# Fitting a minibinder to an archaeal SWIM-type domain

This site posed a problem of mixed chemistry: an oily surface, built from helices and strands, with positively charged arginines around it. A binder had to cover the nonpolar side chains while giving the charged ones either a partner or room to stay in water. The target was a SWIM-type domain-containing protein from a Candidatus Bathyarchaeota archaeon, and the binder was a 74-residue miniprotein. All structures and binding effects described here were predicted by computation, and none was measured at the bench.

Target sequence: MYVKLGGCTSRRKSFISKYYDVLAEFNVSRRVVNKALKYLIDRKITISNFNIEQGNVKTVKLLFPSETREDLTHTLVIGEYGVKCDCEASALRGYICSHIVAGLIILDMFFKSVGREFSIRSFPQLHKYIKEHGGNKS

Starting binder: MESLIEILEEAEERMRKSEKGRKHADAFAKLIELLKKIESPSEESKLPKSFRKKARKKILNKLFQSLVDVYILN

Structure prediction before any mutation:
């Protein structure tokens, strides 16, 4: 949608560039970040559970439509104990999939909306996921 | 102790003070009030658990779409 064309404001370009930069540190491509943003823009994310207590992510559960099967959804959980997504990129390959990226962007937006500190770069559950599942090796 | 509703009320206040969010704040506030009713132990607690769970989910999704509109898309 706002694919970096003339309709994009200076603030919006800077906002998107930040996600590209921080996710690149985890070897997540711009294409995967764009896919995550498209889920948000197209309103395709269903929040099944969202529980934040005293600045801590207790449970966030998000549902995403499958790209290949219309009756299938993928489930992302970000909780106290880590990150889990049931899509093939995550469950079979250990990658940081576009679903995980979308979840991280939602958290970043949420904490910004309430004026509280949050950093994708230092998010413990993301680092635990990478340690346990491998992440995106170069 | 801070609940999700109290945190969302903080988001509403910030939305209302923001140039981009101001026009969304009243609708956001109404959604928070609906969420309070669903969470209330009053007469609404007689509603079936599955209905309350579905209603909570719908309200949360509308709240978060409003945040996306303000902070991601605008």
């Amino acid at each position: 949608m706002y694919v970096k064309l003339g309709g994009c404001t200076s603030r919006r370009k800077s906002f998107i560039s930040k996600y590209y930069d921080v996710l690149a540190e985890f070897n997540v491509s711009r294409r995967v970040v764009n896919k995550a943003l498209k889920y948000l823009i197209d309103r395709k994310i269903t929040i099944s559970n969202f529980n934040i207590e005293q600045g801590n992510v207790k449970t966030v559960k998000l549902l995403f439509p499958s790209e290949t099967r219309e009756d299938l959804t993928h489930t992302l959980v970000i909780g106290e104990y880590g990150v889990k997504c049931d899509c093939e990129a995550s469950a079979l390959r250990g990658y940081i999939c576009s679903h995980i990226v979308a979840g991280l962007i939602i958290l970043d937006m949420f904490f910004k909306s309430v004026g509280r500190e949050f950093s994708i770069r230092s998010f413990p559950q993301l680092h635990k996921y990478i340690k346990e599942h491998g992440g995106n090796k170069s | 102790m801070e609940s999700l509703i109290e945190i969302l009320e903080e988001a509403e206040e910030r939305m209302r003070k923001s140039e981009k969010g101001r026009k969304h704040a009243d609708a956001f506030a109404k959604l928070i009030e609906l969420l309070k009713k669903i969470e209330s132990p009053s007469e609404e607690s007689k509603l079936p658990k599955s209905f309350r769970k579905k209603a909570r989910k719908k309200i949360l999704n509308k709240l978060f779409q409003s945040l996306v509109d303000v902070y991601i898309l605008n």

The binder engaged the target mainly through its first and fourth helices. Helix 1 ran past the target's Phe110, Val114 and Arg116. Helix 4 set the binder's Phe64 against the target's Ile47, Phe50, Ile106 and Phe110, then continued past Arg43 and Met109. Every swap below was made in the binder, on the best design so far, which was initially the starting design.

## The end of helix 4

Tyr71→Phe in the binder greatly weakened predicted binding. The tyrosine had rested on the target's Met109, Lys112 and Ser113. Phenylalanine kept Ser113 and made a backbone hydrogen bond to the target's Arg11, but left the other two, and the binder's Leu67 also slipped off Met109. Removing a hydroxyl is a small chemical change, so the penalty may have come from the shifted packing. The swap was dropped.

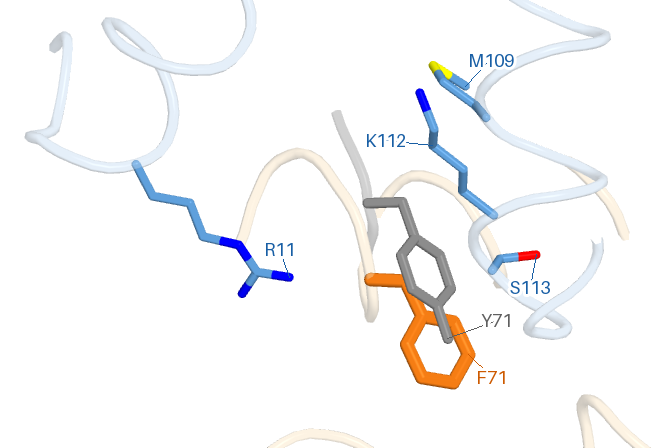
Tyr71→Phe near the target's Arg11, Met109, Lys112 and Ser113, with the old side chain gray, the new one orange and target residues blue. Only one of the repeated predictions is pictured each time, with dashes for its possible hydrogen bonds; a bond that most other predictions lack is treated as absent in the text.

The mutant with Lys57→Met, Tyr71→Trp and Leu73→Phe was expected to bind far less avidly than the starting design. Met57 touched the target's Ser48 as lysine had, and Phe73 kept the target's Ile41 but lost a backbone hydrogen bond to Arg12. The bulkier Trp71 reached only Ser113, and the binder's Leu67 again left Met109. Poorer coverage of that methionine was a plausible cause, though no swap could be blamed individually.

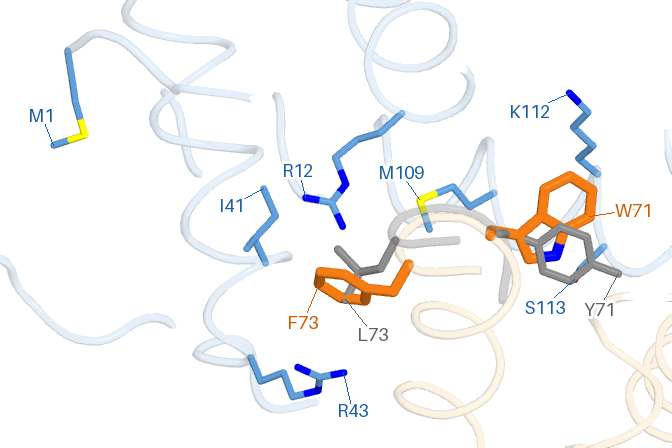
Tyr71→Trp and Leu73→Phe with the target's Arg12, Ile41, Met109, Lys112 and Ser113.

## Helix 1 beside the target's Arg116

With Glu10→Leu, predicted binding held about steady. The glutamate had formed a salt bridge with the target's Arg116, whereas leucine leaned on the target's Val114. Exposed salt bridges often contribute little because water competes for both partners, and a modest nonpolar contact apparently served as well. The starting design stayed in place.

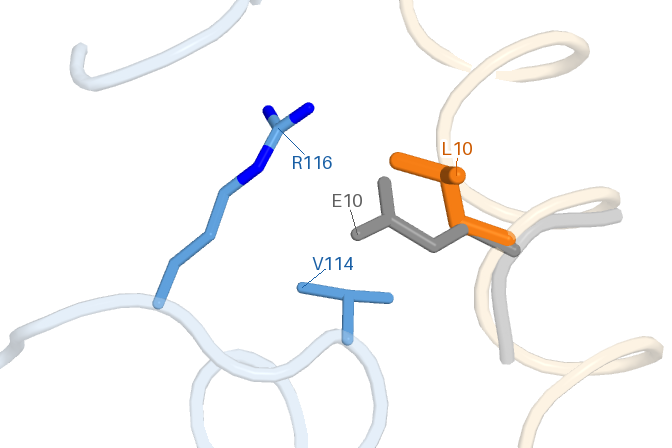
Glu10→Leu beside the target's Val114 and Arg116.

## Helix 4 and the binder's loops

Computed affinity following Lys57→Leu, Asp69→Glu and Ile72→Lys turned out much lower. Leu57 preserved the contact with the target's Ser48, and Glu69 the salt bridge to its Arg43. The conspicuous change was at position 72, where isoleucine had nestled against the target's Phe15 and Met109 and lysine only grazed Arg11. The binder's Leu67 and Leu73 lost their packing too. A charged side chain probably suited this oily patch poorly, although it was not tested alone.

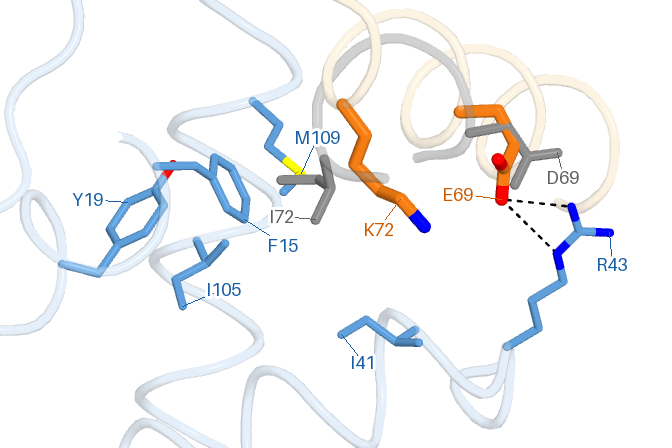
Ile72→Lys and Asp69→Glu among the target's Phe15, Ile41, Arg43 and Met109.

Lys20→Glu, Leu67→Ser and Leu73→Phe yielded a binder modelled to grip much less firmly. Glu20 removed a positive charge from beside the target's Arg11 but found no lasting partner. Ser67, small and polar, gave up the target's Met109, while Phe73 left Ile41 and only brushed Arg12. The binder's Phe64 also came away from the target's Phe50 and Phe110. New hydrogen bonds from the binder's Arg56 seemingly could not repay so much lost nonpolar contact.

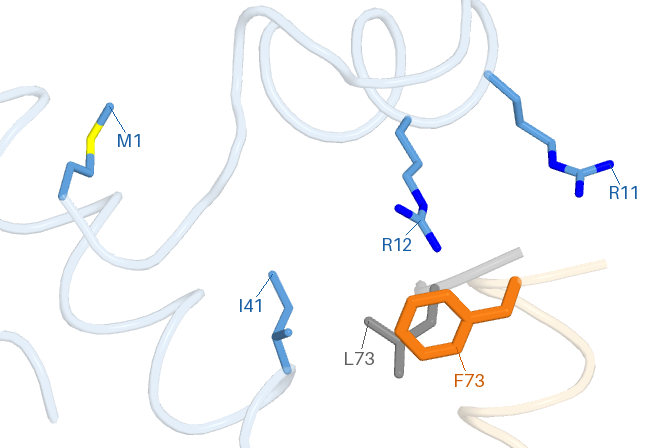
Leu73→Phe near the target's Met1, Arg11, Arg12 and Ile41.

Glu2→Val, Gln65→Arg and Tyr71→Lys together sharply weakened predicted binding. Val2 traded a salt bridge with the target's Arg116 for packing against it, and made backbone hydrogen bonds to Gln54 and Gly55. Arg65 hydrogen-bonded to the backbone of the target's Arg43, at the price of putting one arginine beside another. Lys71 held the target's Met109 but not Lys112 or Ser113. Each swap made the binder more positive, which may have been unwelcome on a surface bordered by arginines.

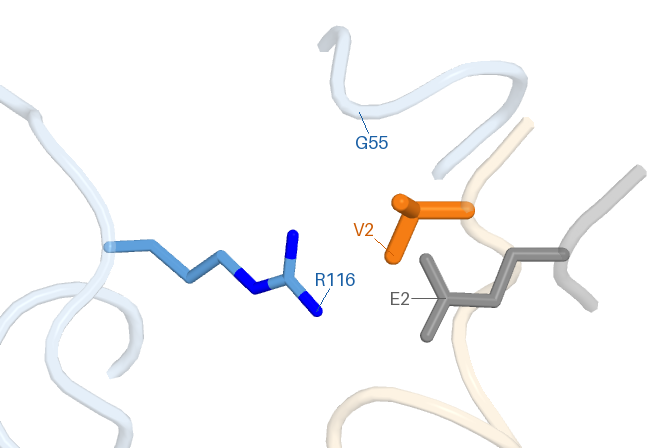
Glu2→Val beside the target's Gly55 and Arg116.

## The target's strand edge

The binder with Glu10→Ala, Lys57→Arg and Asn61→Glu was predicted to bind far less avidly than the starting design. Ala10 made no stable contact, and Arg57 moved from the target's Ser48 to Thr46. Asn61 had packed against the target's Thr46 and Ile47 and hydrogen-bonded to the Ile47 backbone, but Glu61 engaged only Thr46. An amide can both donate and accept hydrogen bonds, while a carboxylate only accepts. Since the salt bridge at position 10 had already looked dispensable, the lost grip on the strand was a reasonable suspect.

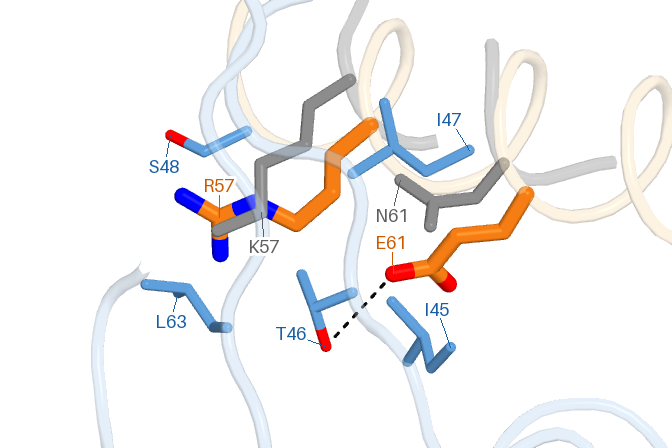
Asn61→Glu and Lys57→Arg along the target's Ile45, Thr46, Ile47 and Ser48.

## Around the target's Met109 and Val114

With Arg14→Lys, Leu67→Ile and Leu73→Val, modelled binding fell steeply. Lys14 kept the target's Val114 but not Gly115. Ile67 left the target's Met109 and scarcely reached Phe110 and Ser113, and Val73 lost Ile41 and the hydrogen bond to Arg12. The binder's Tyr71 let go of Met109 as well. All three swaps looked conservative, but side chains branched close to the backbone fit helices less comfortably than leucine and present a different shape.

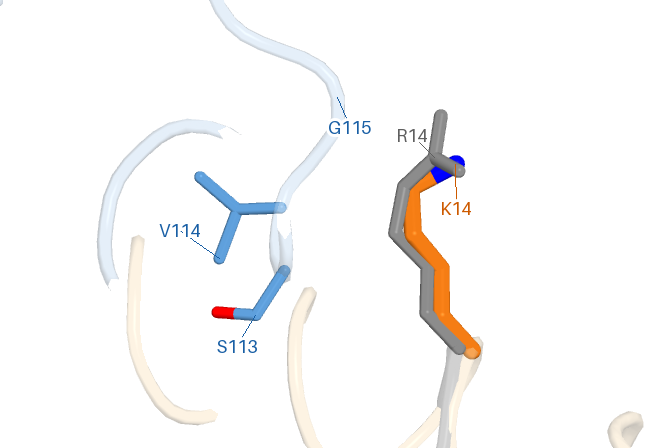
Arg14→Lys beside the target's Ser113, Val114 and Gly115.

Predicted affinity after Glu2→Lys, Tyr71→Val and Leu73→Arg was far lower. Lys2 replaced attraction to the target's Arg116 with like charge, and Arg73, though bonded to the backbone of the target's Ile41, brought positive charge near Arg43. Val71 touched the target's Phe15 and Met109 but abandoned Lys112 and Ser113. The binder's Phe64 gained Leu40 while losing Phe50 and Phe110, so repulsion and disturbed packing could both have contributed.

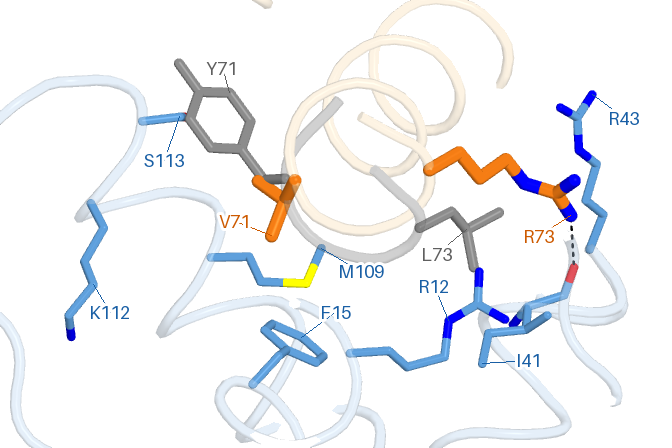
Tyr71→Val and Leu73→Arg among the target's Arg12, Phe15, Ile41, Arg43 and Met109.

Arg14→His yielded a binder computed to hold the target much less firmly. Arginine had stretched across the target's Val114 and Gly115, where a helix gives way to a loop. Histidine made a hydrogen bond to the Ser113 backbone but lost that packing. Because this swap came alone, it suggested that arginine's reach mattered, and perhaps its charge, which suits the carbonyl-rich end of a helix.

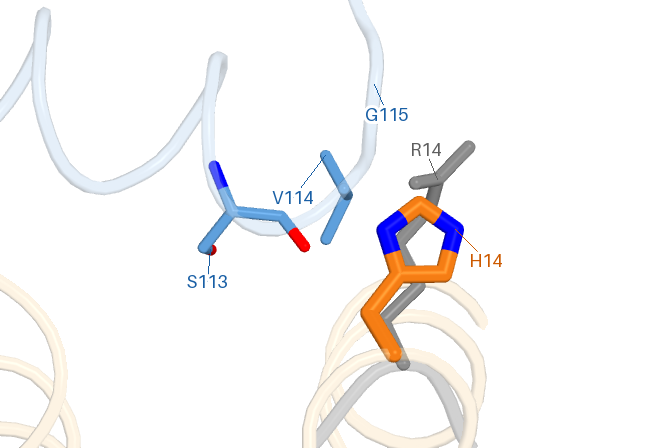
Arg14→His at the target's Ser113, Val114 and Gly115.

## Helix 4 facing the target's Arg43

Glu10→Asp, Lys57→Arg and Asp69→Tyr in the binder severely weakened predicted binding. Asp10 retained the salt bridge to the target's Arg116, and Arg57 spread over the target's Thr46, Ile47 and Ser48. Tyr69, however, gave up the salt bridge to Arg43 and gained nothing steady, while the binder's Leu67 and Tyr71 both left Met109. The acid at position 69 may have helped seat the helix. The starting design was still the best design so far.

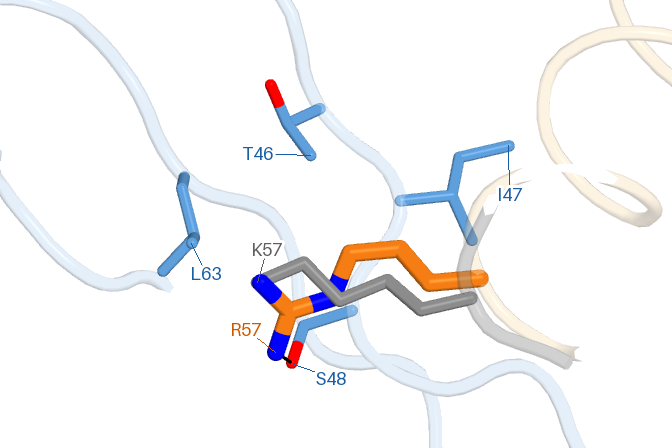
Lys57→Arg over the target's Thr46, Ile47 and Ser48.

The mutant with Gln65→Asp was expected to bind more avidly than the starting design. Glutamine had merely rested against the target's Arg43. Aspartate kept that contact and added a salt bridge and a backbone hydrogen bond, and the binder's Ala11 settled on the target's Ser113. With the binder's Asp69 one turn away, Arg43 now had an acid on either side, a likely source of the gain. Asp65 was carried forward in the new best design so far.

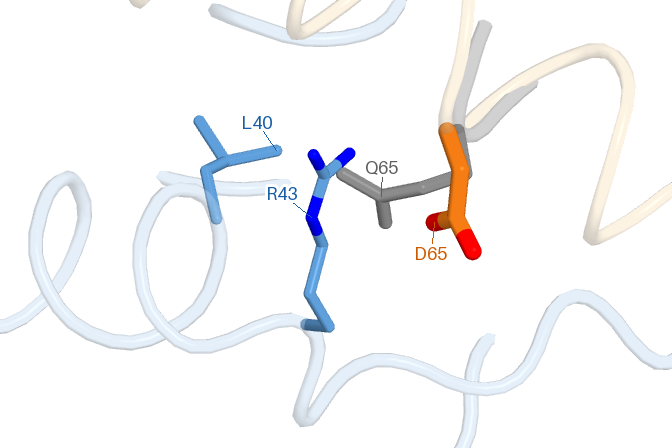
Gln65→Asp beside the target's Leu40 and Arg43.

## The aromatic residues of helix 4

With Tyr71→Phe, now alongside Asp65, predicted binding weakened greatly. This time the ring kept the target's Met109, Lys112 and Ser113. The binder's Phe64 lost a contact with Met109 that it had made in the Asp65 design, and its Leu4 gained the target's Phe110. These small shifts did not explain so large a drop, and tyrosine was retained.

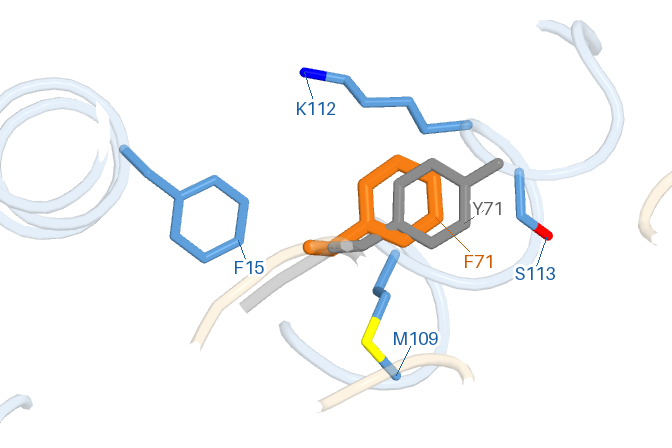
Tyr71→Phe against the target's Phe15, Met109, Lys112 and Ser113.

Computed affinity following Phe64→Ile, Val70→Ile and Leu73→Asn turned out lower. Ile64 still met the target's Ile47 and Ile106 but fell short of Phe50, Met109 and Phe110. Position 70 had no stable contact either way, and Asn73 exchanged packing on the target's Ile41 for a backbone hydrogen bond to Arg12. The binder's Leu60 and Leu4 picked up Phe50 and Phe110, respectively, which may have softened the loss of the ring. None of these swaps was kept.

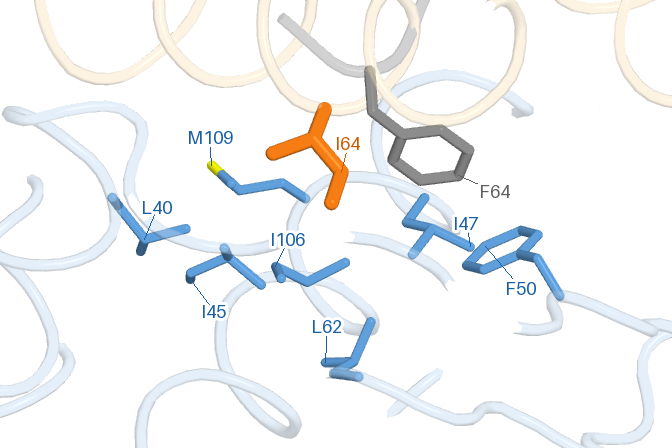
Phe64→Ile among the target's Leu40, Ile47, Phe50, Ile106 and Met109.

## Position 10 on helix 1

Glu10→Phe yielded a binder predicted to grip less firmly than the best design so far. The salt bridge to the target's Arg116 disappeared, and the ring only skimmed Val114 and Arg116. Unlike leucine, the rigid phenylalanine seemed unable to settle on Val114 and make up for the lost pairing.

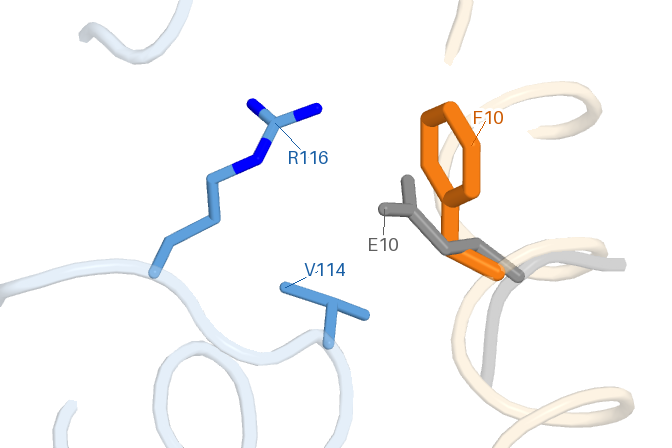
Glu10→Phe near the target's Val114 and Arg116.

Glu10→Arg in the binder left predicted binding roughly as it was. Arginine put like charge near the target's Arg116, but its flexible chain lay on Val114, as leucine had. Tolerance of a full charge reversal was further evidence that this salt bridge was replaceable. The best design so far kept Glu10.

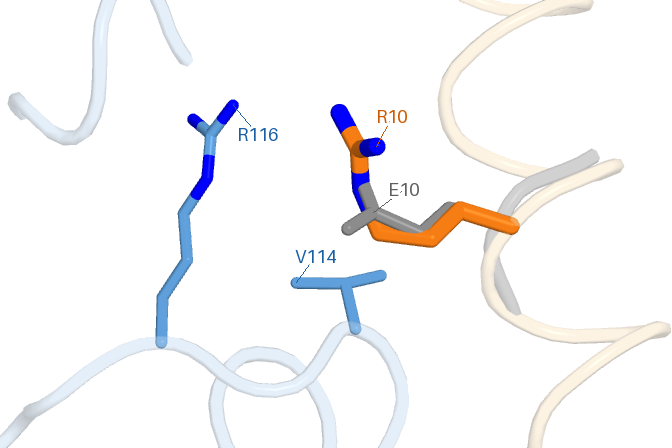
Glu10→Arg near the target's Val114 and Arg116.

## Both helices across the target's Met109 and Phe110

The binder with Ile7→Val, Asp65→Ser and Tyr71→Val was modelled to bind far less avidly than the best design so far. Val7 preserved contact with the target's Phe110 and Val114. Ser65 could hydrogen-bond to the target's Arg43 but offered no charge, and Val71 again reached Phe15 and Met109 while losing Lys112 and Ser113. The binder's Ala11, Leu60 and Leu67 also lost contacts. Smaller side chains probably left the interface underfilled, on top of the lost salt bridge.

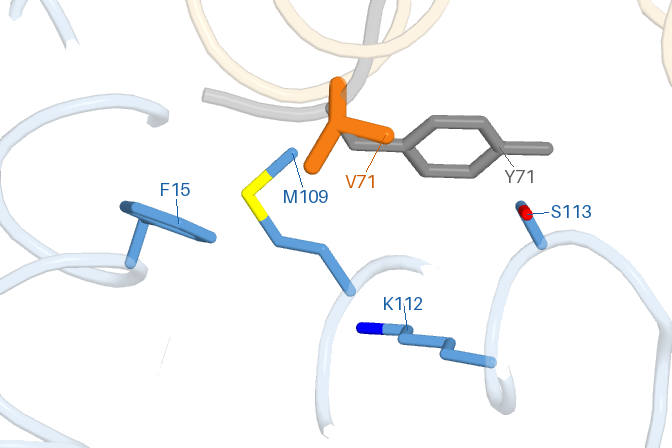
Tyr71→Val with the target's Phe15, Met109, Lys112 and Ser113.

With Ile7→Met, Glu10→Arg and Tyr71→Phe, predicted binding improved, and all three swaps were kept. Met7 stayed on the target's Phe110 and exchanged Val114 for Ile52. Arg10, still near the target's Arg116, hydrogen-bonded to the Val114 backbone. Phe71 added the target's Phe15 to Met109, Lys112 and Ser113. The binder's Leu4 gained Phe110 and its Ile72 gained Ile41, though Phe64 left Met109. Alone, Arg10 had been neutral and Phe71 strongly unfavorable, and Met7 was never isolated. The benefit therefore belonged to the combination, perhaps through a small reseating of both helices.

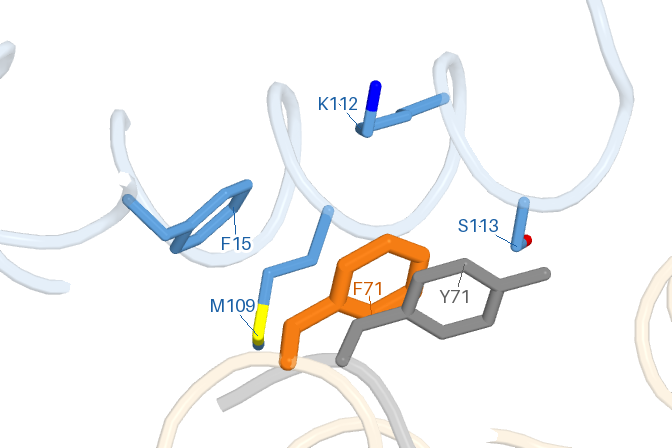
Tyr71→Phe among the target's Phe15, Met109, Lys112 and Ser113.

## The resulting interface

That mutant was the best design overall, carrying Ile7→Met, Glu10→Arg, Gln65→Asp and Tyr71→Phe. It was predicted to bind far better than the starting design, and its interface was modelled with confidence.

Final binder: MESLIEMLERAEERMRKSEKGRKHADAFAKLIELLKKIESPSEESKLPKSFRKKARKKILNKLFDSLVDVFILN

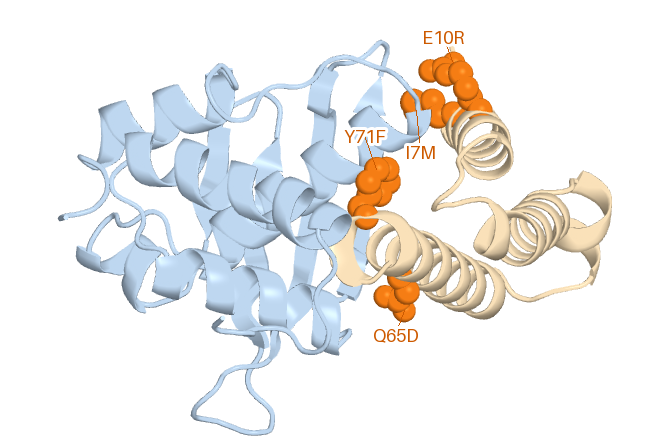
The final complex, with the target pale blue, the binder pale orange and the side chains that differ from the start as orange spheres.

The predictions favored a well-filled nonpolar center. The binder's Phe64 covered the target's Ile47, Phe50, Ile106 and Phe110, supported by Leu4, Met7 and Leu60 of the binder. Its Val68, Ile72 and Leu73 extended that cover across the target's Phe15, Leu40, Ile41 and Met109. Binder position 71 did best with a six-membered aromatic ring spanning the target's Met109, Lys112 and Ser113: tyrosine in the earlier designs, and phenylalanine only in company with Met7 and Arg10.

Around that center, the predictions favored acids at binder positions 65 and 69 for the target's Arg43, an asparagine at 61 for the Ile47 backbone, and a long arginine at 14 over Val114 and Gly115. Position 10 accepted glutamate, leucine or arginine, but phenylalanine less well. The changes to avoid, mostly judged from combined swaps, were shrinking the central side chains, placing polar or charged residues on the oily patch, bringing positive charge toward the target's Arg43, and trading broad packing for an isolated hydrogen bond.